The starting design is an antibody Fv, a VH and a VL domain, that sits across a helical, strongly acidic face of its target: Mediator of RNA polymerase II transcription subunit 21 from Hypocreomycetidae, part of the complex that links transcription factors to the polymerase. Every structure and every outcome described here is computed by a structure prediction model; no assay has measured any of them.

Target sequence: MSFEGLQERLTALQETTSQLQELIDRLHNLTFQPGSVPLGGPDDDNVGTELSAEISQILREEEDELELLQEEVEDIRSGRPGSETEHTKTRLKDGLERLQQELKSLQGFAQLAAQL

Starting design: VH: QVQLVQSGSEVKKPGASVKVSCKASGYTFTLYATSWVRQAPGQGLEWMGWIKPRTGKTKYGNNLQGRVTVTTDTSTATAYMEVRSLTSDDTAVYYCARGGIFFPGGDTLVWGQGTLVTVSS VL: DVVMTQSPLSLPVTLGQPASISCRSSQSLVLRKRHTYLNWFQQRPGQSPRRLIYKGSERASGVPDRFSGSGSGTTFTLKISRVEAEDVGIYYCMQSLTTPLTFGQGTKVEIK

In silico complex, binder last:
Amino acid sequence: MSFEGLQERLTALQETTSQLQELIDRLHNLTFQPGSVPLGGPDDDNVGTELSAEISQILREEEDELELLQEEVEDIRSGRPGSETEHTKTRLKDGLERLQQELKSLQGFAQLAAQL
Amino acid sequence: QVQLVQSGSEVKKPGASVKVSCKASGYTFTLYATSWVRQAPGQGLEWMGWIKPRTGKTKYGNNLQGRVTVTTDTSTATAYMEVRSLTSDDTAVYYCARGGIFFPGGDTLVWGQGTLVTVSS
Amino acid sequence: DVVMTQSPLSLPVTLGQPASISCRSSQSLVLRKRHTYLNWFQQRPGQSPRRLIYKGSERASGVPDRFSGSGSGTTFTLKISRVEAEDVGIYYCMQSLTTPLTFGQGTKVEIK
């Protein structure tokens, strides 16, 4: 995969991770905020369950995508030390590592929100 | 539950335009691409394009020659697809579908009921 | 564009017997190590398509276990272990590796 293709996929992963944080915050508010206005009817009883299931699905897909990109970056032939190729590979690796830590944090928040 | 409800069938003359709506519910509309696929009578499926609702980013199929525009209204969770300069070859059932989160690797495709567009003189 | 080729295009089957549909892609649908971008859909007469298989072999929710997908690289197979009357329809493979998303021509399954 080209550096351009890898960067595009990394950007999409970052965007999805930001939206996932918003979903987890919403799940937390449904579970723990006194005075939240419950939605009427049988469908409203399922809102928290459906949101939790969606978050779990997104987390699995993010984890799969992240693993794929980490493998693609690792298989890029190393350039000479100090080369543009080596600098670009290092930047992509660092971006993916930061995103991996963010995703682990979100997985923890999602587990806590679903349990409580 | 994930649901996509499309606008009703349409009859158009050659040279006109058609705009089909697709109302999404049961999922976070901004997280998933929405794809459009058409099926001419007795024929197979042809992917027309997709849109990412949060960013408005689009991609289109090669055979549509710039005649197709897809858009979204995130406040109503509704996607739209417009085909301009219609010919009889555009007679088809048009489907919207929820695509994947990471394009092109989507794995949860849910289809609307389809909208028949008939183009005749 | 990735060309998807199905065979057979017409498949008369006997109730209770197995059926097999083949799909071939013009390029590998396995990205790197384990990710397979091949999907199977069923379209019953007069209905929207419904996903049967994703990621080459994963059954979608609500799909009976008589449906299975297999294959790798450029060659994929959908199998129905015991055909039932409700399995009549057209079956499509689709690649989701790259745009444009492309479908096979379809395989019409009918009871003989």
């Amino acid at each position: 995969m080209s550096f351009e293709g890898l960067q595009e996929r990394l950007t999409a992963l970052q965007e999805t991770t930001s939206q996932l944080q918003e979903l987890i915050d919403r799940l937390h508010n449904l579970t723990f905020q006194p005075g939240s206005v419950p939605l009427g009817g049988p469908d409203d009883d399922n809102v928290g369950t459906e949101l939790s299931a969606e978050i779990s699905q997104i987390l699995r897909e993010e984890e799969d995508e992240l693993e794929l990109l980490q493998e693609e970056v690792e298989d890029i032939r190393s350039g000479r030390p100090g080369s543009e190729t080596e600098h670009t590979k290092t930047r992509l690796k660092d971006g993916l590592e930061r995103l991996q830590q963010e995703l682990k944090s979100l997985q923890g928040f999602a587990q806590l929100a679903a349990q409580l | 539950q994930v649901q996509l409800v499309q606008s009703g069938s349409e009859v158009k003359k050659p040279g006109a335009s058609v705009k089909v709506s697709c109302k999404a519910s049961g999922y976070t509309f901004t997280l998933y691409a929405t794809s459009w696929v058409r099926q001419a009578p007795g024929q197979g499926l042809e992917w027309m394009g997709w849109i990412k609702p949060r960013t408005g980013k689009t991609k289109y199929g090669n055979n549509l020659q710039g005649r197709v525009t897809v858009t979204t209204d995130t406040s109503t969770a509704t996607a739209y697809m417009e085909v301009r300069s219609l010919t009889s070859d555009d007679t088809a059932v048009y489907y919207c579908a929820r695509g994947g989160i990471f394009f092109p690797g989507g794995d949860t495709l849910v289809w609307g009921q389809g909208t028949l567009v008939t183009v005749s003189s | 564009d990735v060309v998807m080729t199905q065979s057979p295009l017409s498949l008369p089957v006997t109730l209770g017997q197995p059926a097999s549909i083949s799909c071939r892609s013009s390029q590998s649908l396995v990205l790197r190590k384990r990710h397979t971008y091949l999907n199977w859909f069923q379209q019953r007469p007069g209905q929207s398509p419904r996903r049967l298989i994703y990621k080459g072999s994963e059954r979608a929710s609500g799909v009976p276990d008589r449906f299975s997908g297999s294959g790798s690289g450029t060659t994929f197979t959908l199998k129905i272990s015991r055909v039932e009357a409700e399995d009549v329809g057209i079956y499509y493979c689709m690649q989701s590796l790259t745009t444009p998303l492309t479908f096979g021509q379809g395989t019409k399954v009918e009871i003989k």

Residue numbers simply count along each chain. In the starting model, the first heavy-chain loop lies along two target helices: VH Thr28 hydrogen-bonds to target Glu54, VH Thr30 to target Gln19, and VH Leu31 rests on target Thr16, Gln19 and Leu23. The third heavy-chain loop places VH Phe102 among target Ala12, Leu13, Thr16, Glu61, Glu62 and Glu65, with VH Ile101 beside it. The light chain brings positive charge: VL Arg32, Arg34 and Lys55 form salt bridges with target acids between Asp64 and Asp75. Each trial below starts from the running best, which is replaced only when a trial ranks above it.

Trial 1 makes the substitution VH L31H, and it comes out behind in the prediction. Leu31 packs against target Thr16, Gln19 and Leu23; His31 has only loose contact with Glu15, Ser18, Gln19 and Glu22. The pose shifts, and VH Thr28 loses its hydrogen bonds to target Glu54. A likely reason is that the more polar histidine replaces the leucine's greasy contact poorly. The starting design remains the running best.

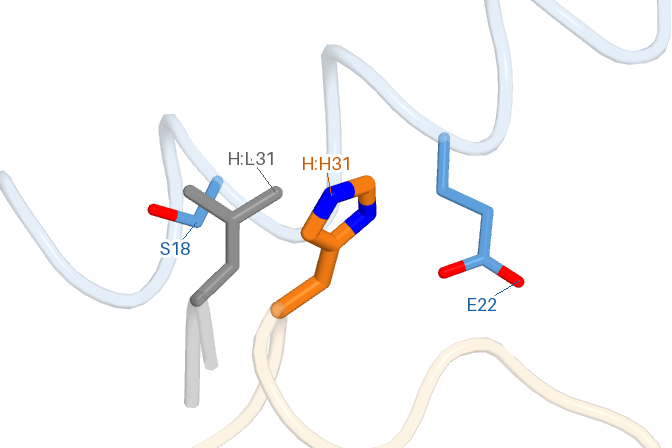
Close-up of VH L31H, with the old binder laid onto the new pose: old side chain gray, new one orange, and target residues Ser18 and Glu22 blue. Throughout, dashed lines are the polar contacts of just the one model drawn; the discussion ignores those that don't recur across predictions.

Trial 2 makes VH F102L, and the prediction barely separates it from the running best. Leu102 keeps the contacts with target Leu13, Thr16, Glu61, Glu62 and Glu65 and gives up only Ala12. Both side chains are large and hydrophobic, which probably explains the tie. The substitution is not carried forward.

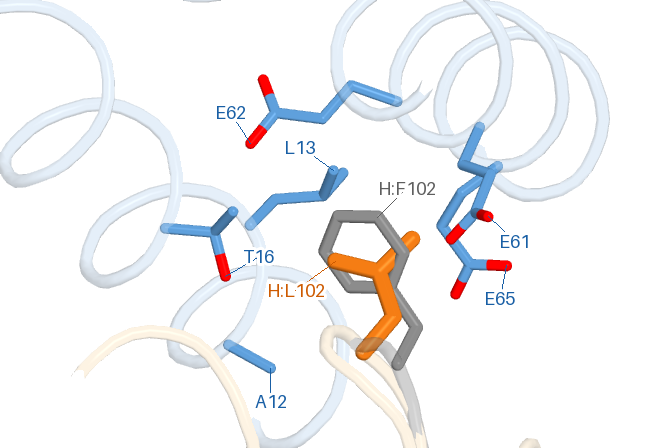
Close-up of VH F102L with target residues Ala12, Leu13, Thr16, Glu61, Glu62 and Glu65.

Trial 3 combines VH F103L with VL R34K, and the pair outperforms the running best in silico. VH position 103 has only marginal contact with target Arg9 before and after. VL Lys34 keeps the salt bridges that Arg34 makes with target Glu67 and Glu71, and also packs against Glu67. Nearby, VL His35 gains a hydrogen bond to Glu71. The preserved positive charge suits these acids, but the two substitutions are not tested apart, so neither can claim the gain. Both are carried forward.

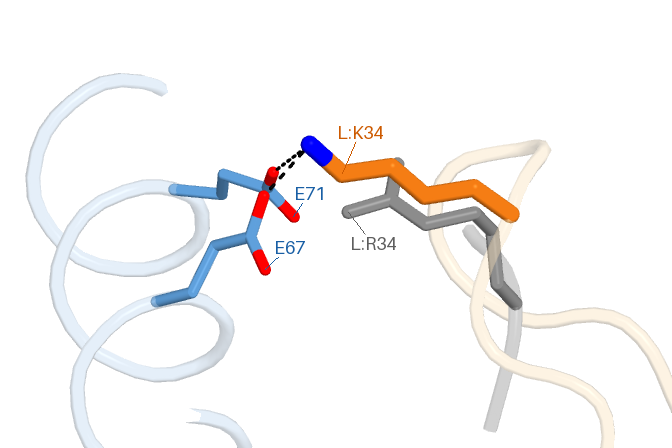
Close-up of VL R34K with target residues Glu67 and Glu71.

Trial 4 makes VL K34T, and predicted affinity falls. Lys34 bridges target Glu67 and Glu71; Thr34 has no lasting contact with the target. The simplest inference is that a short, uncharged side chain cannot replace lysine's charge beside two acids. Lys34 stays.

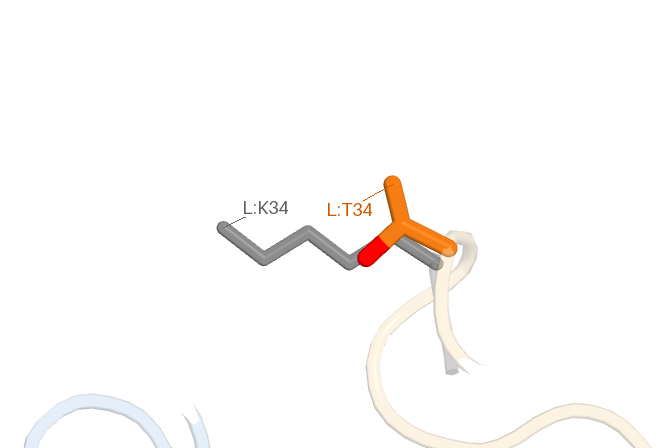
Close-up of VL K34T, with the old binder laid onto the new pose and no target residue close enough to be drawn.

Trial 5 makes VH R54Y, in the second heavy-chain loop, and it underperforms in silico. Arg54 forms a salt bridge with target Glu15, whereas Tyr54 packs against Glu15 and Gln19. VH Thr30 regains hydrogen bonds to Gln19, but the backbone bond from VH Gln1 to target Glu50 disappears. Tyrosine adds contact without the positive charge that pairs with Glu15, which may be why it ranks lower. Arg54 stays.

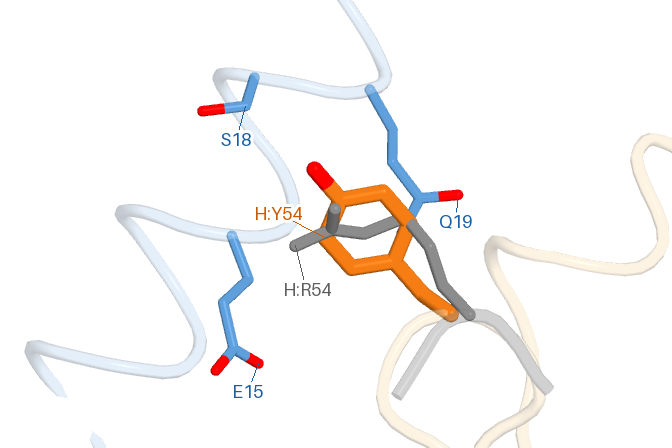
Close-up of VH R54Y, with the old binder laid onto the new pose and target residues Glu15, Ser18 and Gln19.

Trial 6 returns to the third heavy-chain loop with VH F102Y, and the modelled interface deteriorates. Phe102 touches six target residues; Tyr102 keeps Ala12, Glu61 and Glu65 but loses Leu13, Thr16 and Glu62. Tyrosine is still aromatic, so its added polar hydroxyl is the likely problem in this partly greasy site. Phe102 stays.

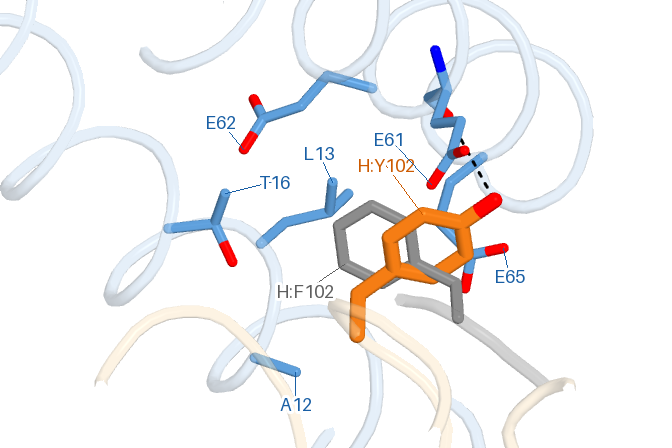
Close-up of VH F102Y with target residues Ala12, Leu13, Thr16, Glu61, Glu62 and Glu65.

Trial 7 makes VH F102N, and predicted affinity falls sharply. All of the phenylalanine's packing goes, and Asn102 offers a single hydrogen bond to target Thr16 in return. VL Lys34 also loses its salt bridge with Glu71. A small polar side chain presumably cannot fill the space the phenyl ring occupies. The running best is unchanged.

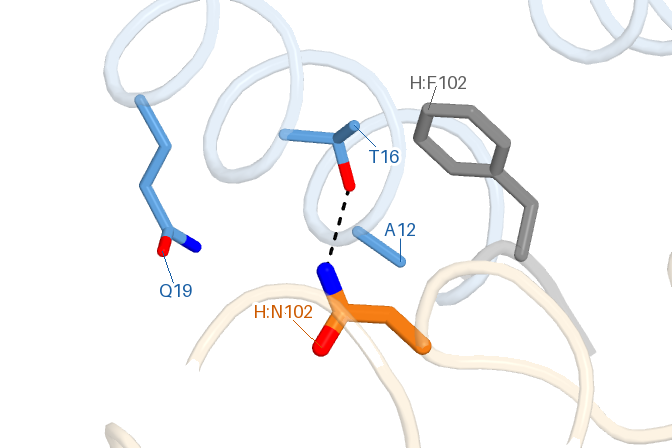
Close-up of VH F102N, with the old binder laid onto the new pose and target residues Ala12, Thr16 and Gln19.

Trial 8 joins VH L31A/D107V, and the pair comes out behind in the prediction. In the running best, Leu31 packs against target Thr16, Gln19 and Ile58; Ala31 only grazes Gln19 and Ile58. Asp107 sits near target Asp64, an unfavorable pairing of like charges, while Val107 lightly touches Glu61. Lost hydrophobic bulk at position 31 may account for the drop, but the pair cannot show how much each substitution contributes. Neither is kept.

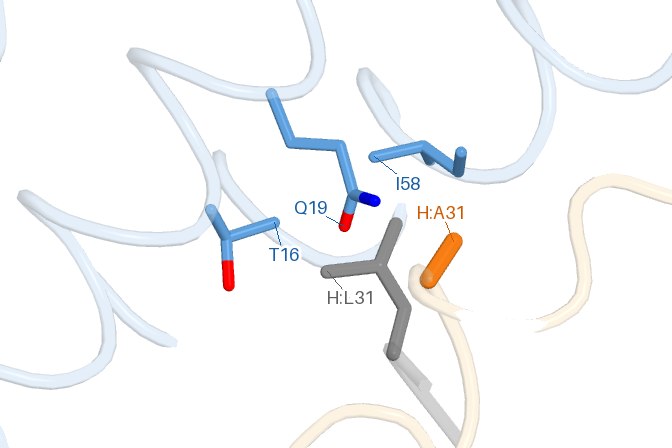
Close-up of VH L31A with target residues Thr16, Gln19 and Ile58.

Trial 9 makes VH G100A, and predicted affinity hardly moves. Glycine and alanine alike make only slight contact with target Glu61. Adding one methyl group changes little here, in keeping with the result. Gly100 stays.

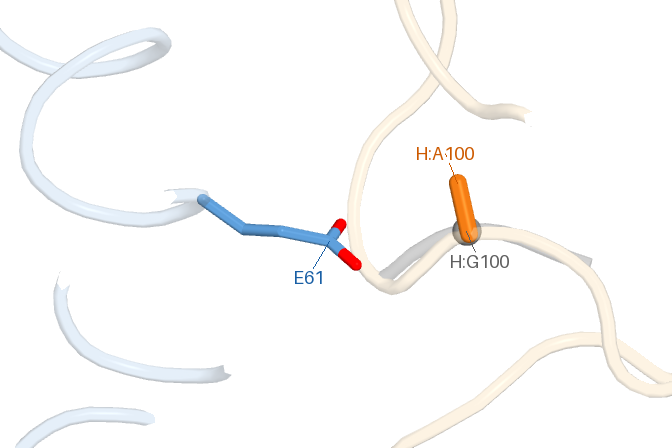
Close-up of VH G100A with target residue Glu61.

Trial 10 makes VL H35N, and the modelled interface deteriorates badly. His35 packs against target Glu67 and Leu68 and hydrogen-bonds to Glu71; Asn35 retains only a faint contact with Leu68. On the heavy chain, VH Ile101 also loses its contacts with target Glu61. Asparagine is smaller and lacks the aromatic ring, a plausible reason for the lost packing. His35 stays.

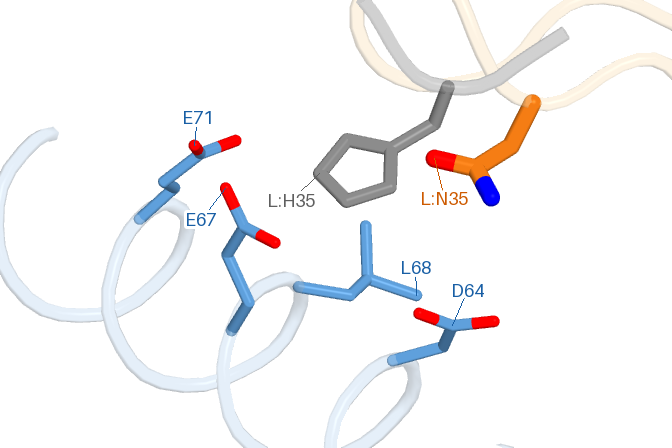
Close-up of VL H35N with target residues Asp64, Glu67, Leu68 and Glu71.

Trial 11 joins VH P104L/D107P, and the result is level with the running best. Pro104 only brushes target Arg9, and Asp107 lies near the like-charged Asp64; neither replacement holds a steady contact. With little contact at stake at either position, a near-tie is unsurprising, although opposing effects could be hidden in the pair. Neither substitution is carried forward.

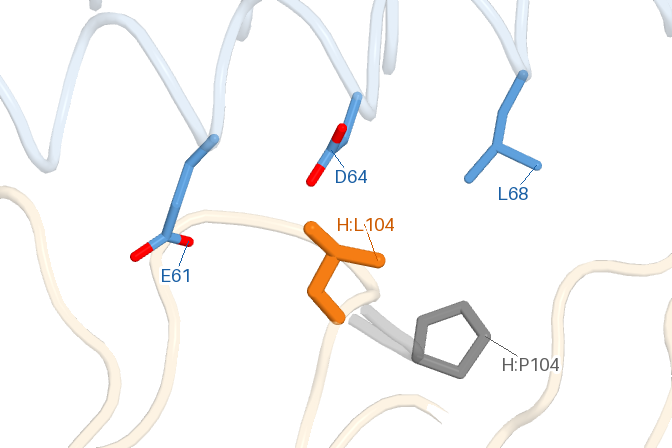
Close-up of VH P104L, with the old binder laid onto the new pose and target residues Glu61, Asp64 and Leu68.

Trial 12 makes VH Y27E, and it neither gains nor loses meaningfully in the prediction. Tyr27 lies at the margin near target Glu54. Glu27 forms a salt bridge with target Arg26 and packs against Leu39 and Leu51, but the pose shifts: VH Thr28 loses its backbone hydrogen bond to Glu54, and VH Leu31 moves off Thr16 onto Leu20. The new charge pairing is perhaps offset by those losses. Tyr27 stays.

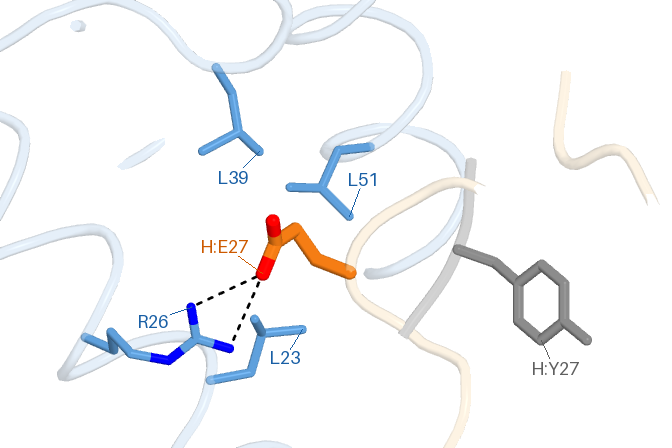
Close-up of VH Y27E, with the old binder laid onto the new pose and target residues Leu23, Arg26, Leu39 and Leu51.

Trial 13 makes VL L31R, and predicted affinity rises. Leu31 packs against target Leu68; Arg31 instead forms a salt bridge with Glu72, despite having the like-charged Arg9 nearby. VL Arg32 gives up its own salt bridge with Glu72, and VL His35 loses its hydrogen bond to Glu71. The added positive charge suits this acidic stretch, which plausibly outweighs those losses. Arg31 joins the running best.

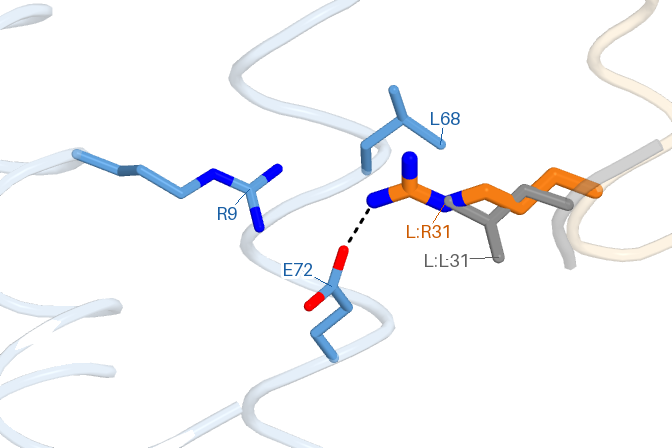
Close-up of VL L31R with target residues Arg9, Leu68 and Glu72.

Trial 14 makes VH F102Q, and it falls far behind in the prediction. The phenylalanine's packing against target Ala12, Leu13, Thr16 and the neighboring glutamates has no reliable replacement, because the model cannot settle on a trustworthy placement for the complex. Glutamine has length but is polar, which probably suits this site poorly. Phe102 stays.

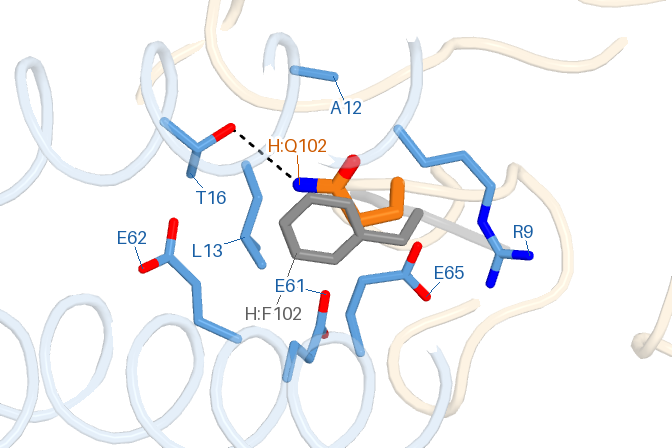
Close-up of VH F102Q with target residues Arg9, Ala12, Leu13, Thr16, Glu61, Glu62 and Glu65.

Trial 15 pairs VH F102A with VL R31L, and it underperforms the running best by a wide margin in silico. The first substitution removes the phenyl ring; the second restores the leucine that Arg31 replaced, removing the charge that pairs with target Glu72. Again the model gives no dependable placement, so new contacts cannot be read. Losing the large hydrophobic side chain is a likely contributor, but the pair does not divide the blame. Neither is kept.

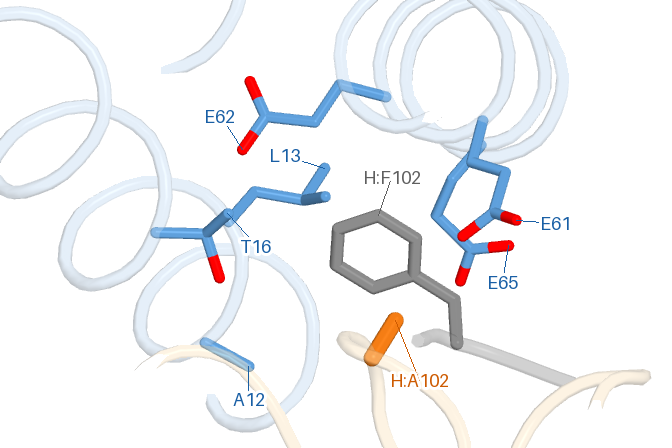
Close-up of VH F102A with target residues Ala12, Leu13, Thr16, Glu61, Glu62 and Glu65.

Trial 16 makes VH Y32W, and the modelled interface improves. Tyr32 packs against target Glu54 alone. Trp32 packs against Glu54, Gln57, Ile58 and Glu61 and adds a hydrogen bond to Glu54, while VH Arg98 gains one to Gln57. VH Leu31 gives up its contact with Gln19. The larger aromatic surface is the likeliest source of the gain. Trp32 is carried forward.

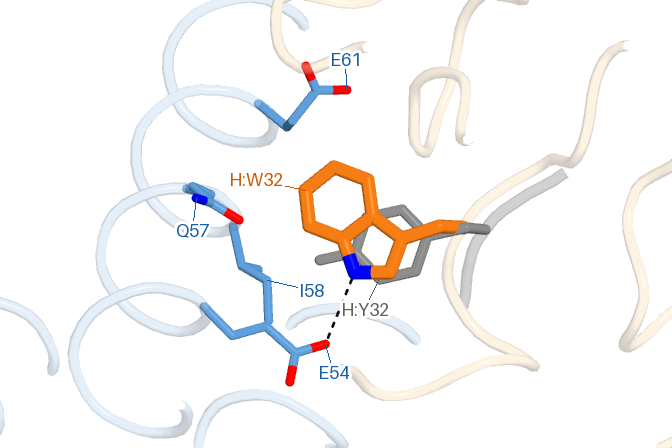
Close-up of VH Y32W with target residues Glu54, Gln57, Ile58 and Glu61.

Trial 17 makes VH Y27K, and it ranks behind the running best in the prediction. Tyr27 has only slight contact with target Glu54; Lys27 makes a backbone hydrogen bond to Glu54 but packs against Arg26. VH Trp32 loses both its hydrogen bond to and its packing on Glu54, and VH Gln1 loses its backbone bond to Glu50. Placing lysine against a like-charged arginine may contribute. Tyr27 stays.

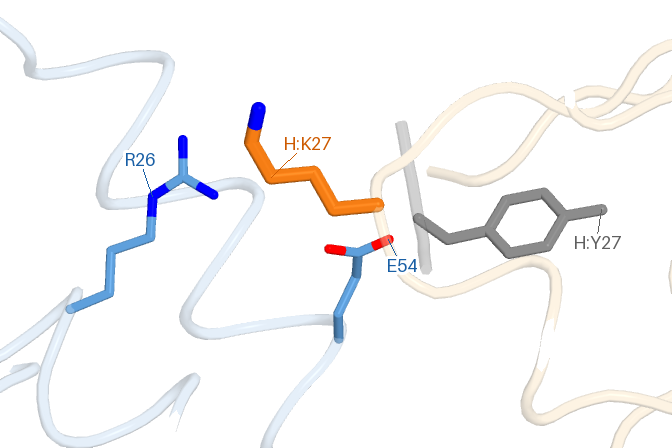
Close-up of VH Y27K with target residues Arg26 and Glu54.

The overall best is therefore the design from trial 16, which carries VH Y32W/F103L and VL L31R/R34K. It comes out far ahead of the starting design in the prediction, with a confidently modelled interface.

Final design: VH: QVQLVQSGSEVKKPGASVKVSCKASGYTFTLWATSWVRQAPGQGLEWMGWIKPRTGKTKYGNNLQGRVTVTTDTSTATAYMEVRSLTSDDTAVYYCARGGIFLPGGDTLVWGQGTLVTVSS VL: DVVMTQSPLSLPVTLGQPASISCRSSQSLVRRKKHTYLNWFQQRPGQSPRRLIYKGSERASGVPDRFSGSGSGTTFTLKISRVEAEDVGIYYCMQSLTTPLTFGQGTKVEIK

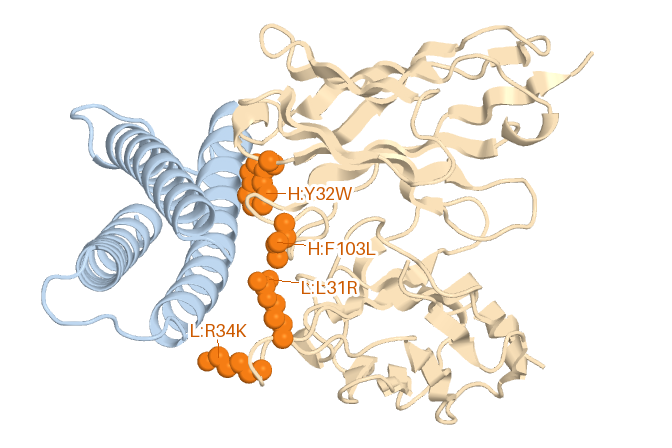
The whole final complex, with the target pale blue, the binder pale orange, and the side chains that differ from the start shown as orange spheres.

For this target, the predictions favor a large hydrophobic side chain at the center and positive charge around it. VH position 102 is the clearest case: Phe and Leu rank about level, Tyr is worse, and Asn and Gln are far worse. Ala also fares far worse, though only alongside a second substitution. VH position 31 appears to want leucine, since His ranks lower and so does Ala, the latter again in a pair. At VH position 32, the broad aromatic surface of Trp outranks Tyr beside target Glu54, Gln57, Ile58 and Glu61.

On the light chain, the acids from Glu67 to Asp75 favor basic side chains. Arg at position 31 outranks Leu, and Lys at position 34 outranks Thr; whether Lys beats Arg there remains open, because that exchange came with VH F103L. VL His35 is best kept, as Asn costs a great deal. VH Arg54, facing target Glu15, also ranks above Tyr.

Other positions seem more tolerant. VH G100A changes little, as does P104L/D107P taken together. At VH position 27, Glu roughly ties with Tyr while Lys ranks lower, though the two were tried in different backgrounds; the local presence of target Arg26 argues for caution with positive charge there. Above all, the predictions advise against small or polar replacements at VH 102 and against removing positive charge where the binder meets the target's acids.